# Shaping a minibinder for a helix-turn-helix protein

A lone isoleucine offers the only large hydrophobic side chain in a patch otherwise made of basic, polar and small residues. That patch, on a helix-turn-helix domain-containing protein from Paraburkholderia, was the site for a 67-residue minibinder. Every structure and every verdict on binding here came from computer prediction, not from measurement.

Target sequence: MGIGDRLKEERVRLGYTQPDFAALVGASKSSLIRWEAGTKSPDIAHLAEWSTVGLDVLYVATGTRSQPLESTLTKEEEVLLDNYRHSAPEDQAVVRRTASAVAKPRKRSSAA

Starting binder: MSRRERHVRRVRARLARLGLSPRGEAVAAEVLDLLADGVPNDAAMLYVASEGDPELYRRIRAVLYAN

Here is the predicted structure of the unmutated complex.
């Protein structure tokens, strides 16, 4: 499965026709047909423009899907960050100090 | 001459005999250009389908898949 096949997959996933998808980046539908057939490839600028409507550039280029940053956080962690970001600066400082204080590194007491 | 170039030349000659309208000739010219770039028949026919002319589609298809 090549770049052109993955480009087509992303277009279909995003719900665009070939003419409409080509128009998003100022290309002709013939150019998109060539790109999806694999006889030519789009420029990096085309991929960058499509990323603004949700195309996974890493997947198209490599076959490896991008992992969204927020997918590495639990829902509780997401809520915590959202609450922190919407707190006043003085309250954010309290949250940071509290997090530092309750984080328990396992250290030996300094008995030396 | 490569096999692809012979195919394009054959298709061009057959399309020229269809007596297409000026619009149809423009579509046929783009199909030939796609084929020259190595686009397979079925992908080139997607271009024709997107033009929204069922009769033109049938006529061009018959040429591309002749034999």
């Amino acid at each position: 499965m090549g770049i052109g096949d993955r480009l087509k997959e992303e277009r279909v996933r995003l719900g665009y026709t070939q003419p409409d998808f080509a128009a998003l980046v100022g290309a002709s539908k013939s150019s998109l047909i060539r790109w999806e057939a694999g006889t030519k490839s789009p420029d990096i600028a085309h991929l960058a423009e499509w990323s603004t409507v949700g195309l996974d550039v890493l997947y198209v280029a490599t076959g490896t899907r991008s992992q969204p940053l927020e997918s590495t956080l639990t829902k509780e962690e997401e809520v915590l960050l959202d609450n922190y970001r919407h707190s006043a600066p003085e309250d954010q400082a309290v949250v940071r100090r509290t997090a530092s204080a309750v984080a328990k590194p396992r250290k030996r007491s300094s008995a030396a | 001459m490569s096999r692809r170039e012979r195919h394009v030349r054959r298709v061009r000659a057959r399309l020229a005999r269809l007596g297409l309208s000026p619009r149809g000739e423009a579509v046929a010219a783009e199909v030939l250009d796609l084929l020259a770039d190595g686009v397979p028949n079925d992908a080139a026919m997607l271009y024709v389908a997107s033009e929204g002319d069922p009769e033109l589609y049938r006529r061009i298809r018959a040429v591309l898949y002749a034999n």

Each mutant was built from the current lead, the best design up to that point, and compared with it. The starting binder had no reliable docked position.

## 1. Glu30Ile/Ala43Ile

The first mutant put isoleucine at binder position 30 in helix 2 and position 43 in helix 3, where neither original residue had dependable contacts. It scored below the starting design. It too failed to settle on the target, leaving no contacts to explain the drop, and both swaps were discarded.

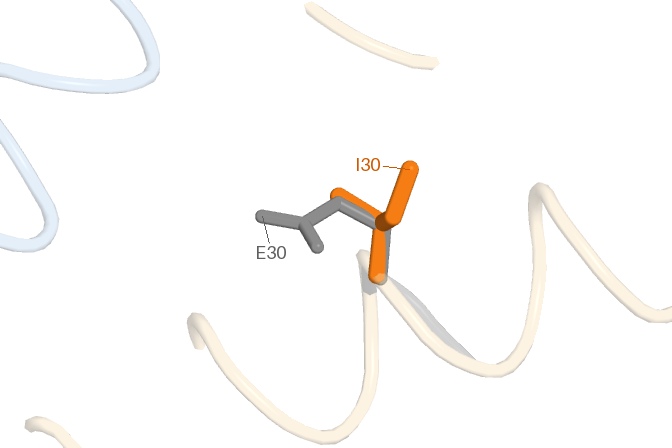
Glu30Ile, with the old binder laid onto the new pose, the old side chain gray and the new one orange; target residues, blue in these close-ups, are too distant to appear. In every panel, a dashed line is a polar contact in that particular model; the text follows the consensus of the predictions, so the two can differ.

## 2. Ala43Asp/Ser50Asp

Two small residues in binder helix 3, still without defined partners, became aspartates. The predicted effect was strongly positive, and this mutant became the current lead.

A defined interface appeared. Asp43 rested against target Ala37, while Asp50 lay against target Pro19 and Lys29 and formed a salt bridge with the lysine. Added negative charge plausibly suited this basic patch, although neither swap could be credited alone.

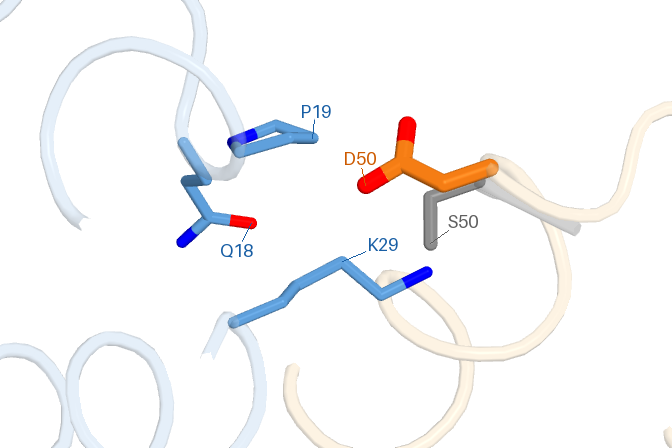
Ser50Asp beside target Gln18, Pro19 and Lys29.

## 3. Leu46Thr

Leu46, in binder helix 3, only grazed target Gln18 and Ile33. With threonine there, the mutant ranked higher and took over as the current lead.

Thr46 made a hydrogen bond to target Gln18, so a polar group probably served this spot better than a loosely fitting hydrocarbon. The gain came even though binder Glu30 lost its packing against target Ser30 and its salt bridge to target Arg34.

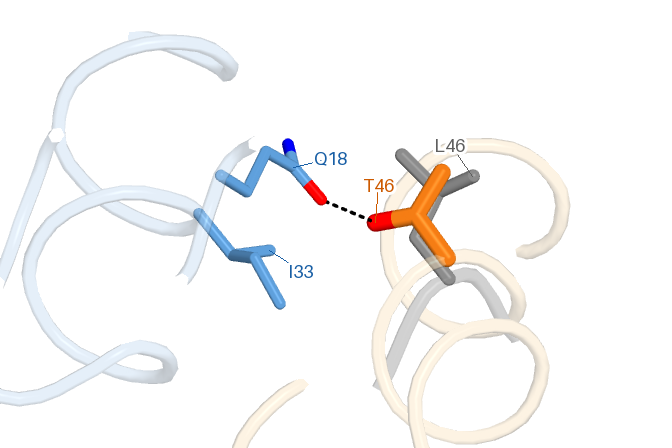
Leu46Thr with target Gln18 and Ile33.

## 4. Arg17Glu

This swap reversed a charge in binder helix 1, where Arg17 had no lasting contact with the target. It was predicted to be harmless but no help, and was not kept. Glu17 also stayed clear of the interface, which likely explained the indifference, though binder Leu34 picked up a contact with target Ser30.

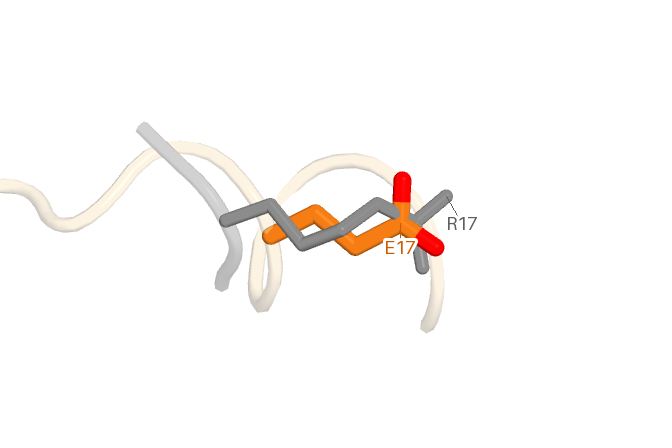
Arg17Glu, with no target residue near enough to draw.

## 5. Asp37Leu/Glu51Lys

Binder Asp37 in helix 2 formed a salt bridge with target Arg34, and binder Glu51 in helix 3 formed one with target Lys29. Changing them to leucine and lysine gave a mutant that scored far below the current lead.

No convincing complex remained. Both charge pairs had been removed, and the new lysine may have repelled target Lys29, but the two effects could not be separated.

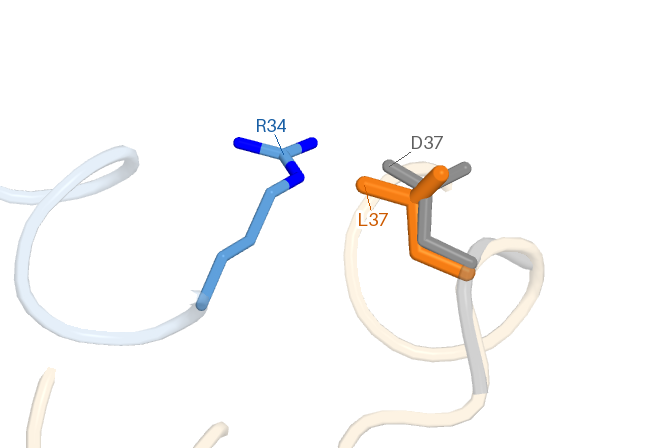
Asp37Leu near target Arg34, with the mutant laid onto the earlier design's pose.

## 6. Asp37Val

Here only binder Asp37, the salt-bridge partner of target Arg34, was replaced. The swap was predicted to be very harmful. Val37 still touched the arginine but could not pair with its charge, suggesting that nonpolar contact was a poor substitute for the carboxylate.

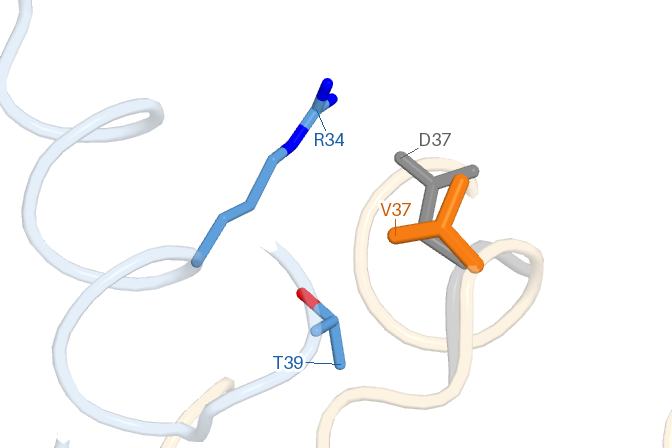
Asp37Val with target Arg34 and Thr39.

## 7. Val39Ile/Tyr47Phe

Binder Val39, in the loop between helices 2 and 3, nestled against target Arg34 and Ala37. Binder Tyr47, in helix 3, lay against target Lys29 and Ile33 and made a hydrogen bond involving the backbone with Lys29. The first gained a carbon and the second lost its hydroxyl. The mutant ranked much lower.

Phe47 kept the tyrosine's contacts. Ile39 touched target Arg34 and Thr39 but no longer Ala37, which binder Asp43 also left. The larger loop residue may have pushed this edge out of place, though the missing hydroxyl could also have mattered.

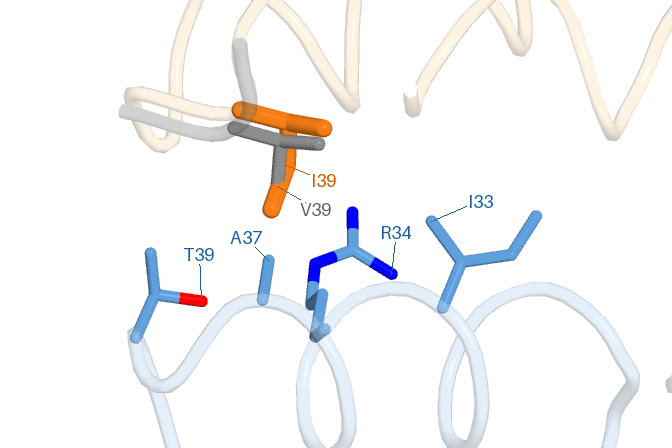
Val39Ile among target Ile33, Arg34, Ala37 and Thr39.

## 8. Leu34Met

Leu34, in binder helix 2, leaned on target Ile33 and Arg34. Methionine is similarly hydrophobic but unbranched and more flexible. Its predicted effect was strongly negative.

Met34 touched target Ser30 and Ile33 and lost contact with Arg34. New salt bridges from binder Glu30 and Asp33 to that arginine did not compensate, so leucine's particular shape seemed to matter.

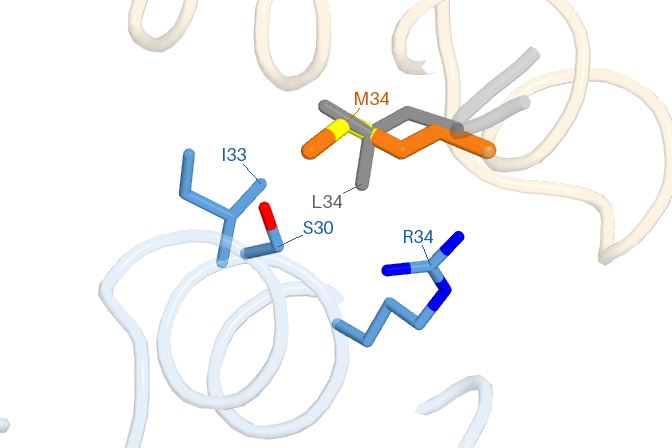
Leu34Met against target Ser30, Ile33 and Arg34.

## 9. Glu30Arg/Glu51Gln

Binder Glu30, hydrogen-bonded to target Ser30, became arginine, while binder Glu51, paired with target Lys29, became neutral glutamine. Together the swaps were predicted to be highly harmful. The binder lost its defined position, perhaps because it had given up two negative charges and brought a positive one toward a basic surface.

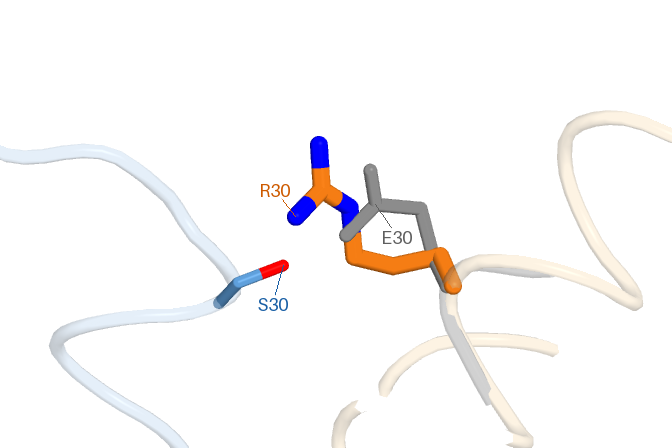
Glu30Arg near target Ser30, with the mutant laid onto the earlier design's pose.

## 10. Val39Tyr

Tyrosine replaced the binder's loop valine, which had rested on target Arg34 and Ala37. This mutant scored far below the current lead and could not be placed reliably. An aromatic ring was probably too bulky for the space, in keeping with the shifted contacts seen with isoleucine.

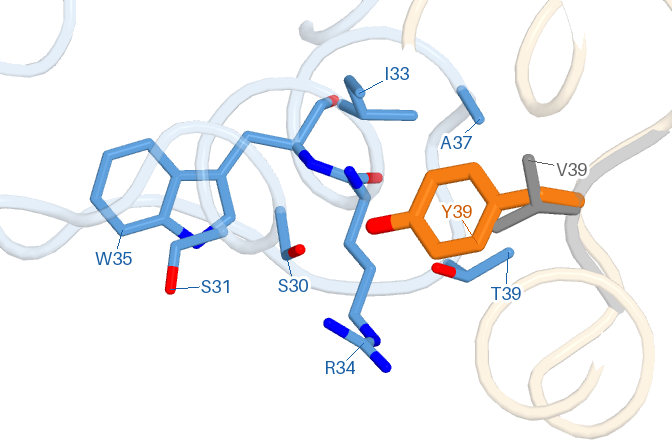
Val39Tyr laid onto the earlier design's pose, with target Ser30, Ser31, Ile33, Arg34, Trp35, Ala37 and Thr39.

## 11. Tyr47Trp

Binder Tyr47, with its packing on target Lys29 and Ile33 and its backbone hydrogen bond to Lys29, gave way to a larger aromatic. The mutant ranked about level with the current lead, which stayed in place.

Trp47 preserved those contacts and also reached target Ser30. Binder Glu30 traded its hydrogen bond to that serine for a salt bridge with target Arg34. Around target Lys29, binder Thr46 gained a backbone hydrogen bond, while binder Asp50 lost its packing and Glu51 its salt bridge. Gains and losses apparently cancelled.

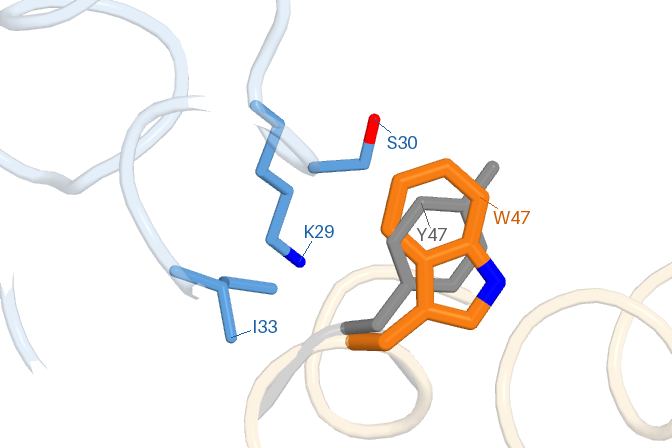
Tyr47Trp with target Lys29, Ser30 and Ile33.

## 12. Leu34Tyr

An aromatic ring was next placed at binder position 34, where leucine met target Ile33 and Arg34. The predicted effect was sharply negative, and no dependable binding arrangement emerged. The long, flat side chain presumably could not reproduce leucine's compact fit.

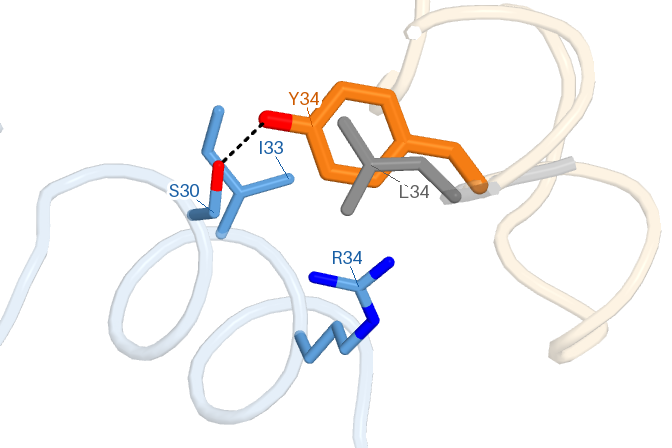
Leu34Tyr with target Ser30, Ile33 and Arg34.

## 13. Thr46Glu

Binder Thr46, hydrogen-bonded to target Gln18, became a longer, charged glutamate. The mutant scored about the same as the current lead and was not adopted.

Glu46 kept a hydrogen bond to the glutamine, packed against it and formed a salt bridge with target Lys8. It also came close to target Glu36, and repulsion between the two acids may have offset the new attraction.

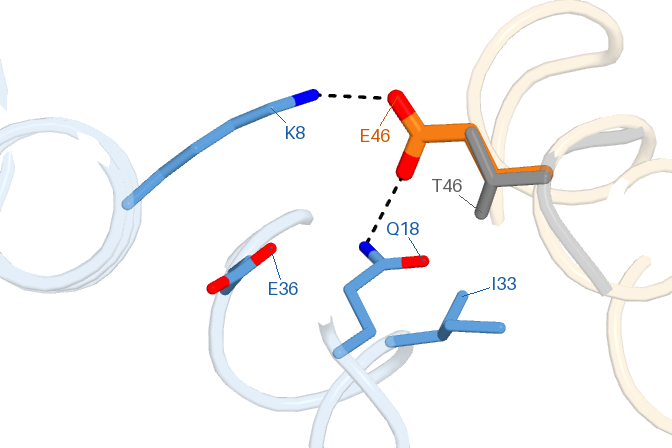
Thr46Glu among target Lys8, Gln18, Ile33 and Glu36.

## 14. Glu51Val

This swap put valine in place of binder Glu51, the salt-bridge partner of target Lys29. The mutant ranked lower. Val51 made no persistent target contact, and a new salt bridge between binder Glu30 and target Arg34 did not make up the loss. The charge pair at position 51 thus appeared useful, though its removal cost less than the same swap at binder Asp37.

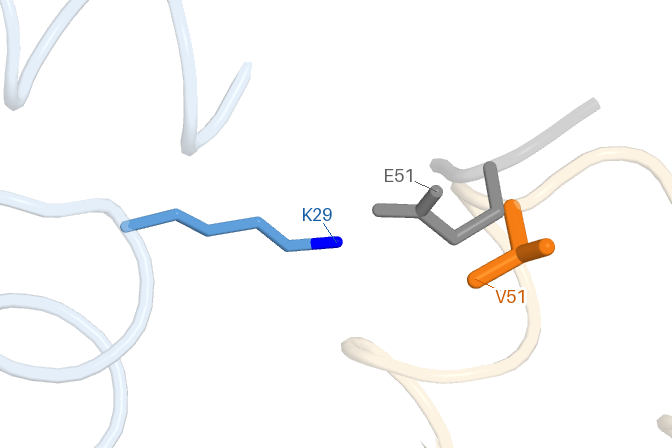
Glu51Val near target Lys29.

## 15. Glu30Arg/Tyr47Ala

Arginine replaced binder Glu30, which hydrogen-bonded to target Ser30, and alanine replaced binder Tyr47, which covered target Lys29 and Ile33. The pair scored far below the current lead. The model no longer gave a trustworthy complex, and the added positive charge, the missing ring or both could have been responsible.

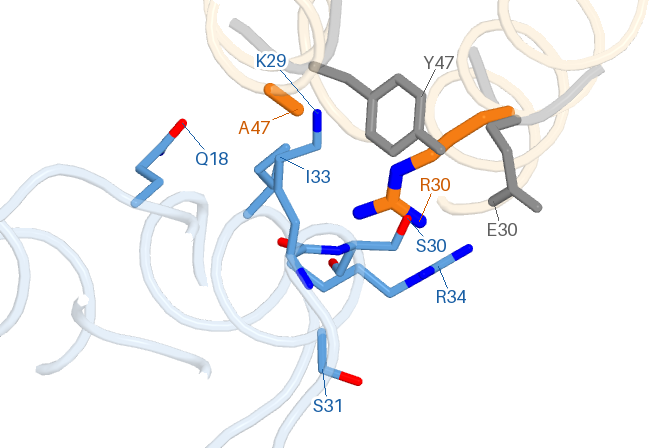
Tyr47Ala and Glu30Arg laid onto the earlier design's pose, with target Gln18, Lys29, Ser30, Ser31, Ile33 and Arg34.

## 16. Tyr47Arg

Binder Tyr47 was changed alone, exchanging the ring that lay on target Lys29 and Ile33 for a long, basic side chain. This was predicted to be very harmful, and the docking became uncertain. Since tryptophan had been tolerated, the position probably needed a broad, uncharged surface, and a positive charge beside the target's lysine would have suited it poorly.

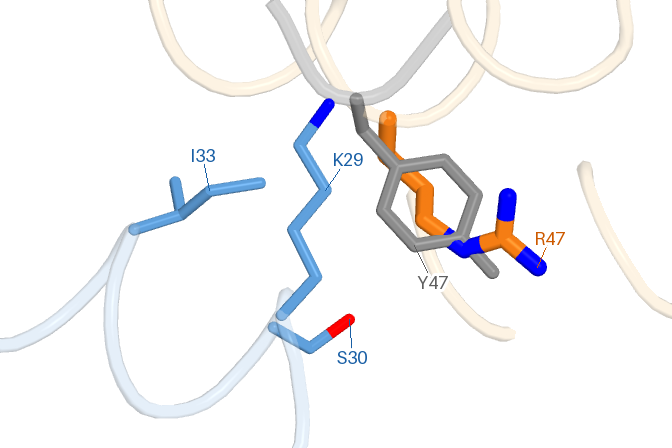
Tyr47Arg with target Lys29, Ser30 and Ile33.

## 17. Asp37Glu

Binder Asp37, paired with target Arg34, was lengthened by one carbon while keeping its charge. The mutant ranked lower than the current lead.

Glu37 retained the salt bridge and also packed against the arginine, and binder Glu30 formed another bridge to it. The contacts therefore did not explain the decline. Glutamate cost less than valine had, suggesting that charge mattered most and that aspartate's shorter reach fitted better.

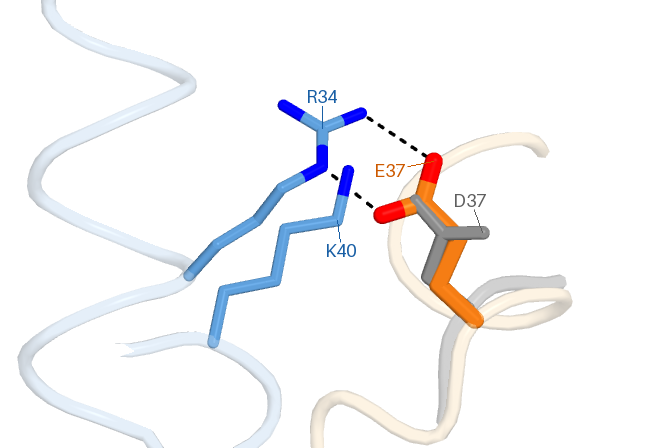
Asp37Glu with target Arg34 and Lys40.

## 18. Leu34Asn

Asparagine, roughly leucine's shape but polar, took the place of binder Leu34 against target Ile33 and Arg34. The mutant scored far lower and had no well-defined position on the target. Taken with methionine and tyrosine, this implied that the spot needed both hydrophobicity and a compact, branched shape.

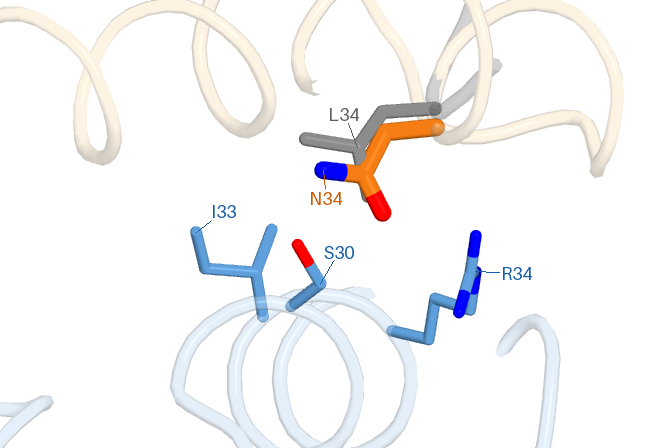
Leu34Asn with target Ser30, Ile33 and Arg34.

## 19. Val27Ile

Val27, in binder helix 2, had no sustained contact with the target and was enlarged to isoleucine. The swap was predicted to be helpful and was carried forward. Ile27 made no steady target contact either, so the interface offered no explanation. Better packing within the binder was one untested possibility.

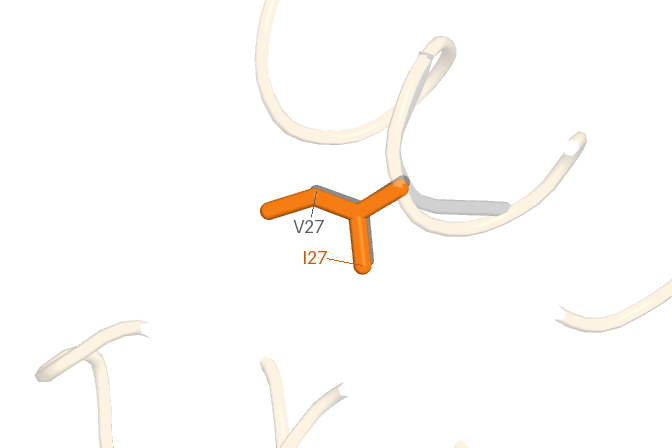
Val27Ile, with no target residue close enough to show.

## What this target wants from a binder

The best design carried Val27Ile/Ala43Asp/Leu46Thr/Ser50Asp. It ranked far higher than the start and had a confidently predicted interface.

Final binder: MSRRERHVRRVRARLARLGLSPRGEAIAAEVLDLLADGVPNDDAMTYVADEGDPELYRRIRAVLYAN

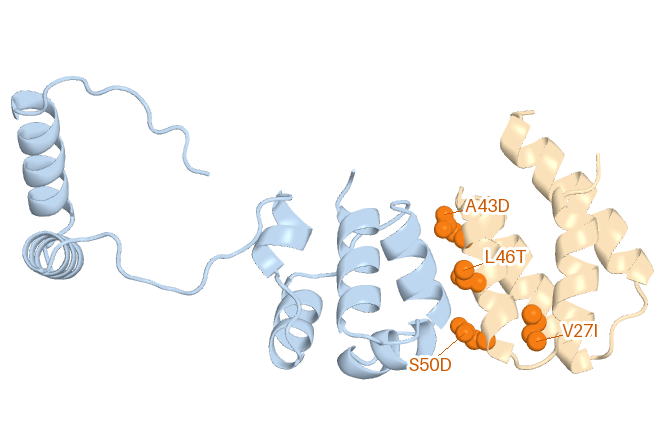
The whole final complex, with the target pale blue, the binder pale orange and the side chains that differ from the start as orange spheres.

The predictions favored a closely fitted nonpolar center. On the binder, that meant leucine at 34 against target Ser30, Ile33 and Arg34, a small valine at 39 against target Arg34 and Ala37, and an aromatic at 47 against target Lys29 and Ile33. Tyrosine and tryptophan served about equally there.

Around that center, they favored acidic and polar binder residues: Asp37 paired with target Arg34, Glu51 paired with target Lys29, and threonine or glutamate at 46 hydrogen-bonded to target Gln18. Binder Asp43 and Asp50 helped as a pair and ended up against target Ala37 and Pro19, respectively. Away from the interface, isoleucine was preferred to valine at binder position 27.

The changes to avoid, according to the predictions, were removing the binder's acids at 37 or 51, lengthening Asp37, replacing Leu34 and adding bulk at 39. Every mutant that brought a new positive charge to the binding face also ranked much lower, although only Tyr47Arg tested that in a single swap.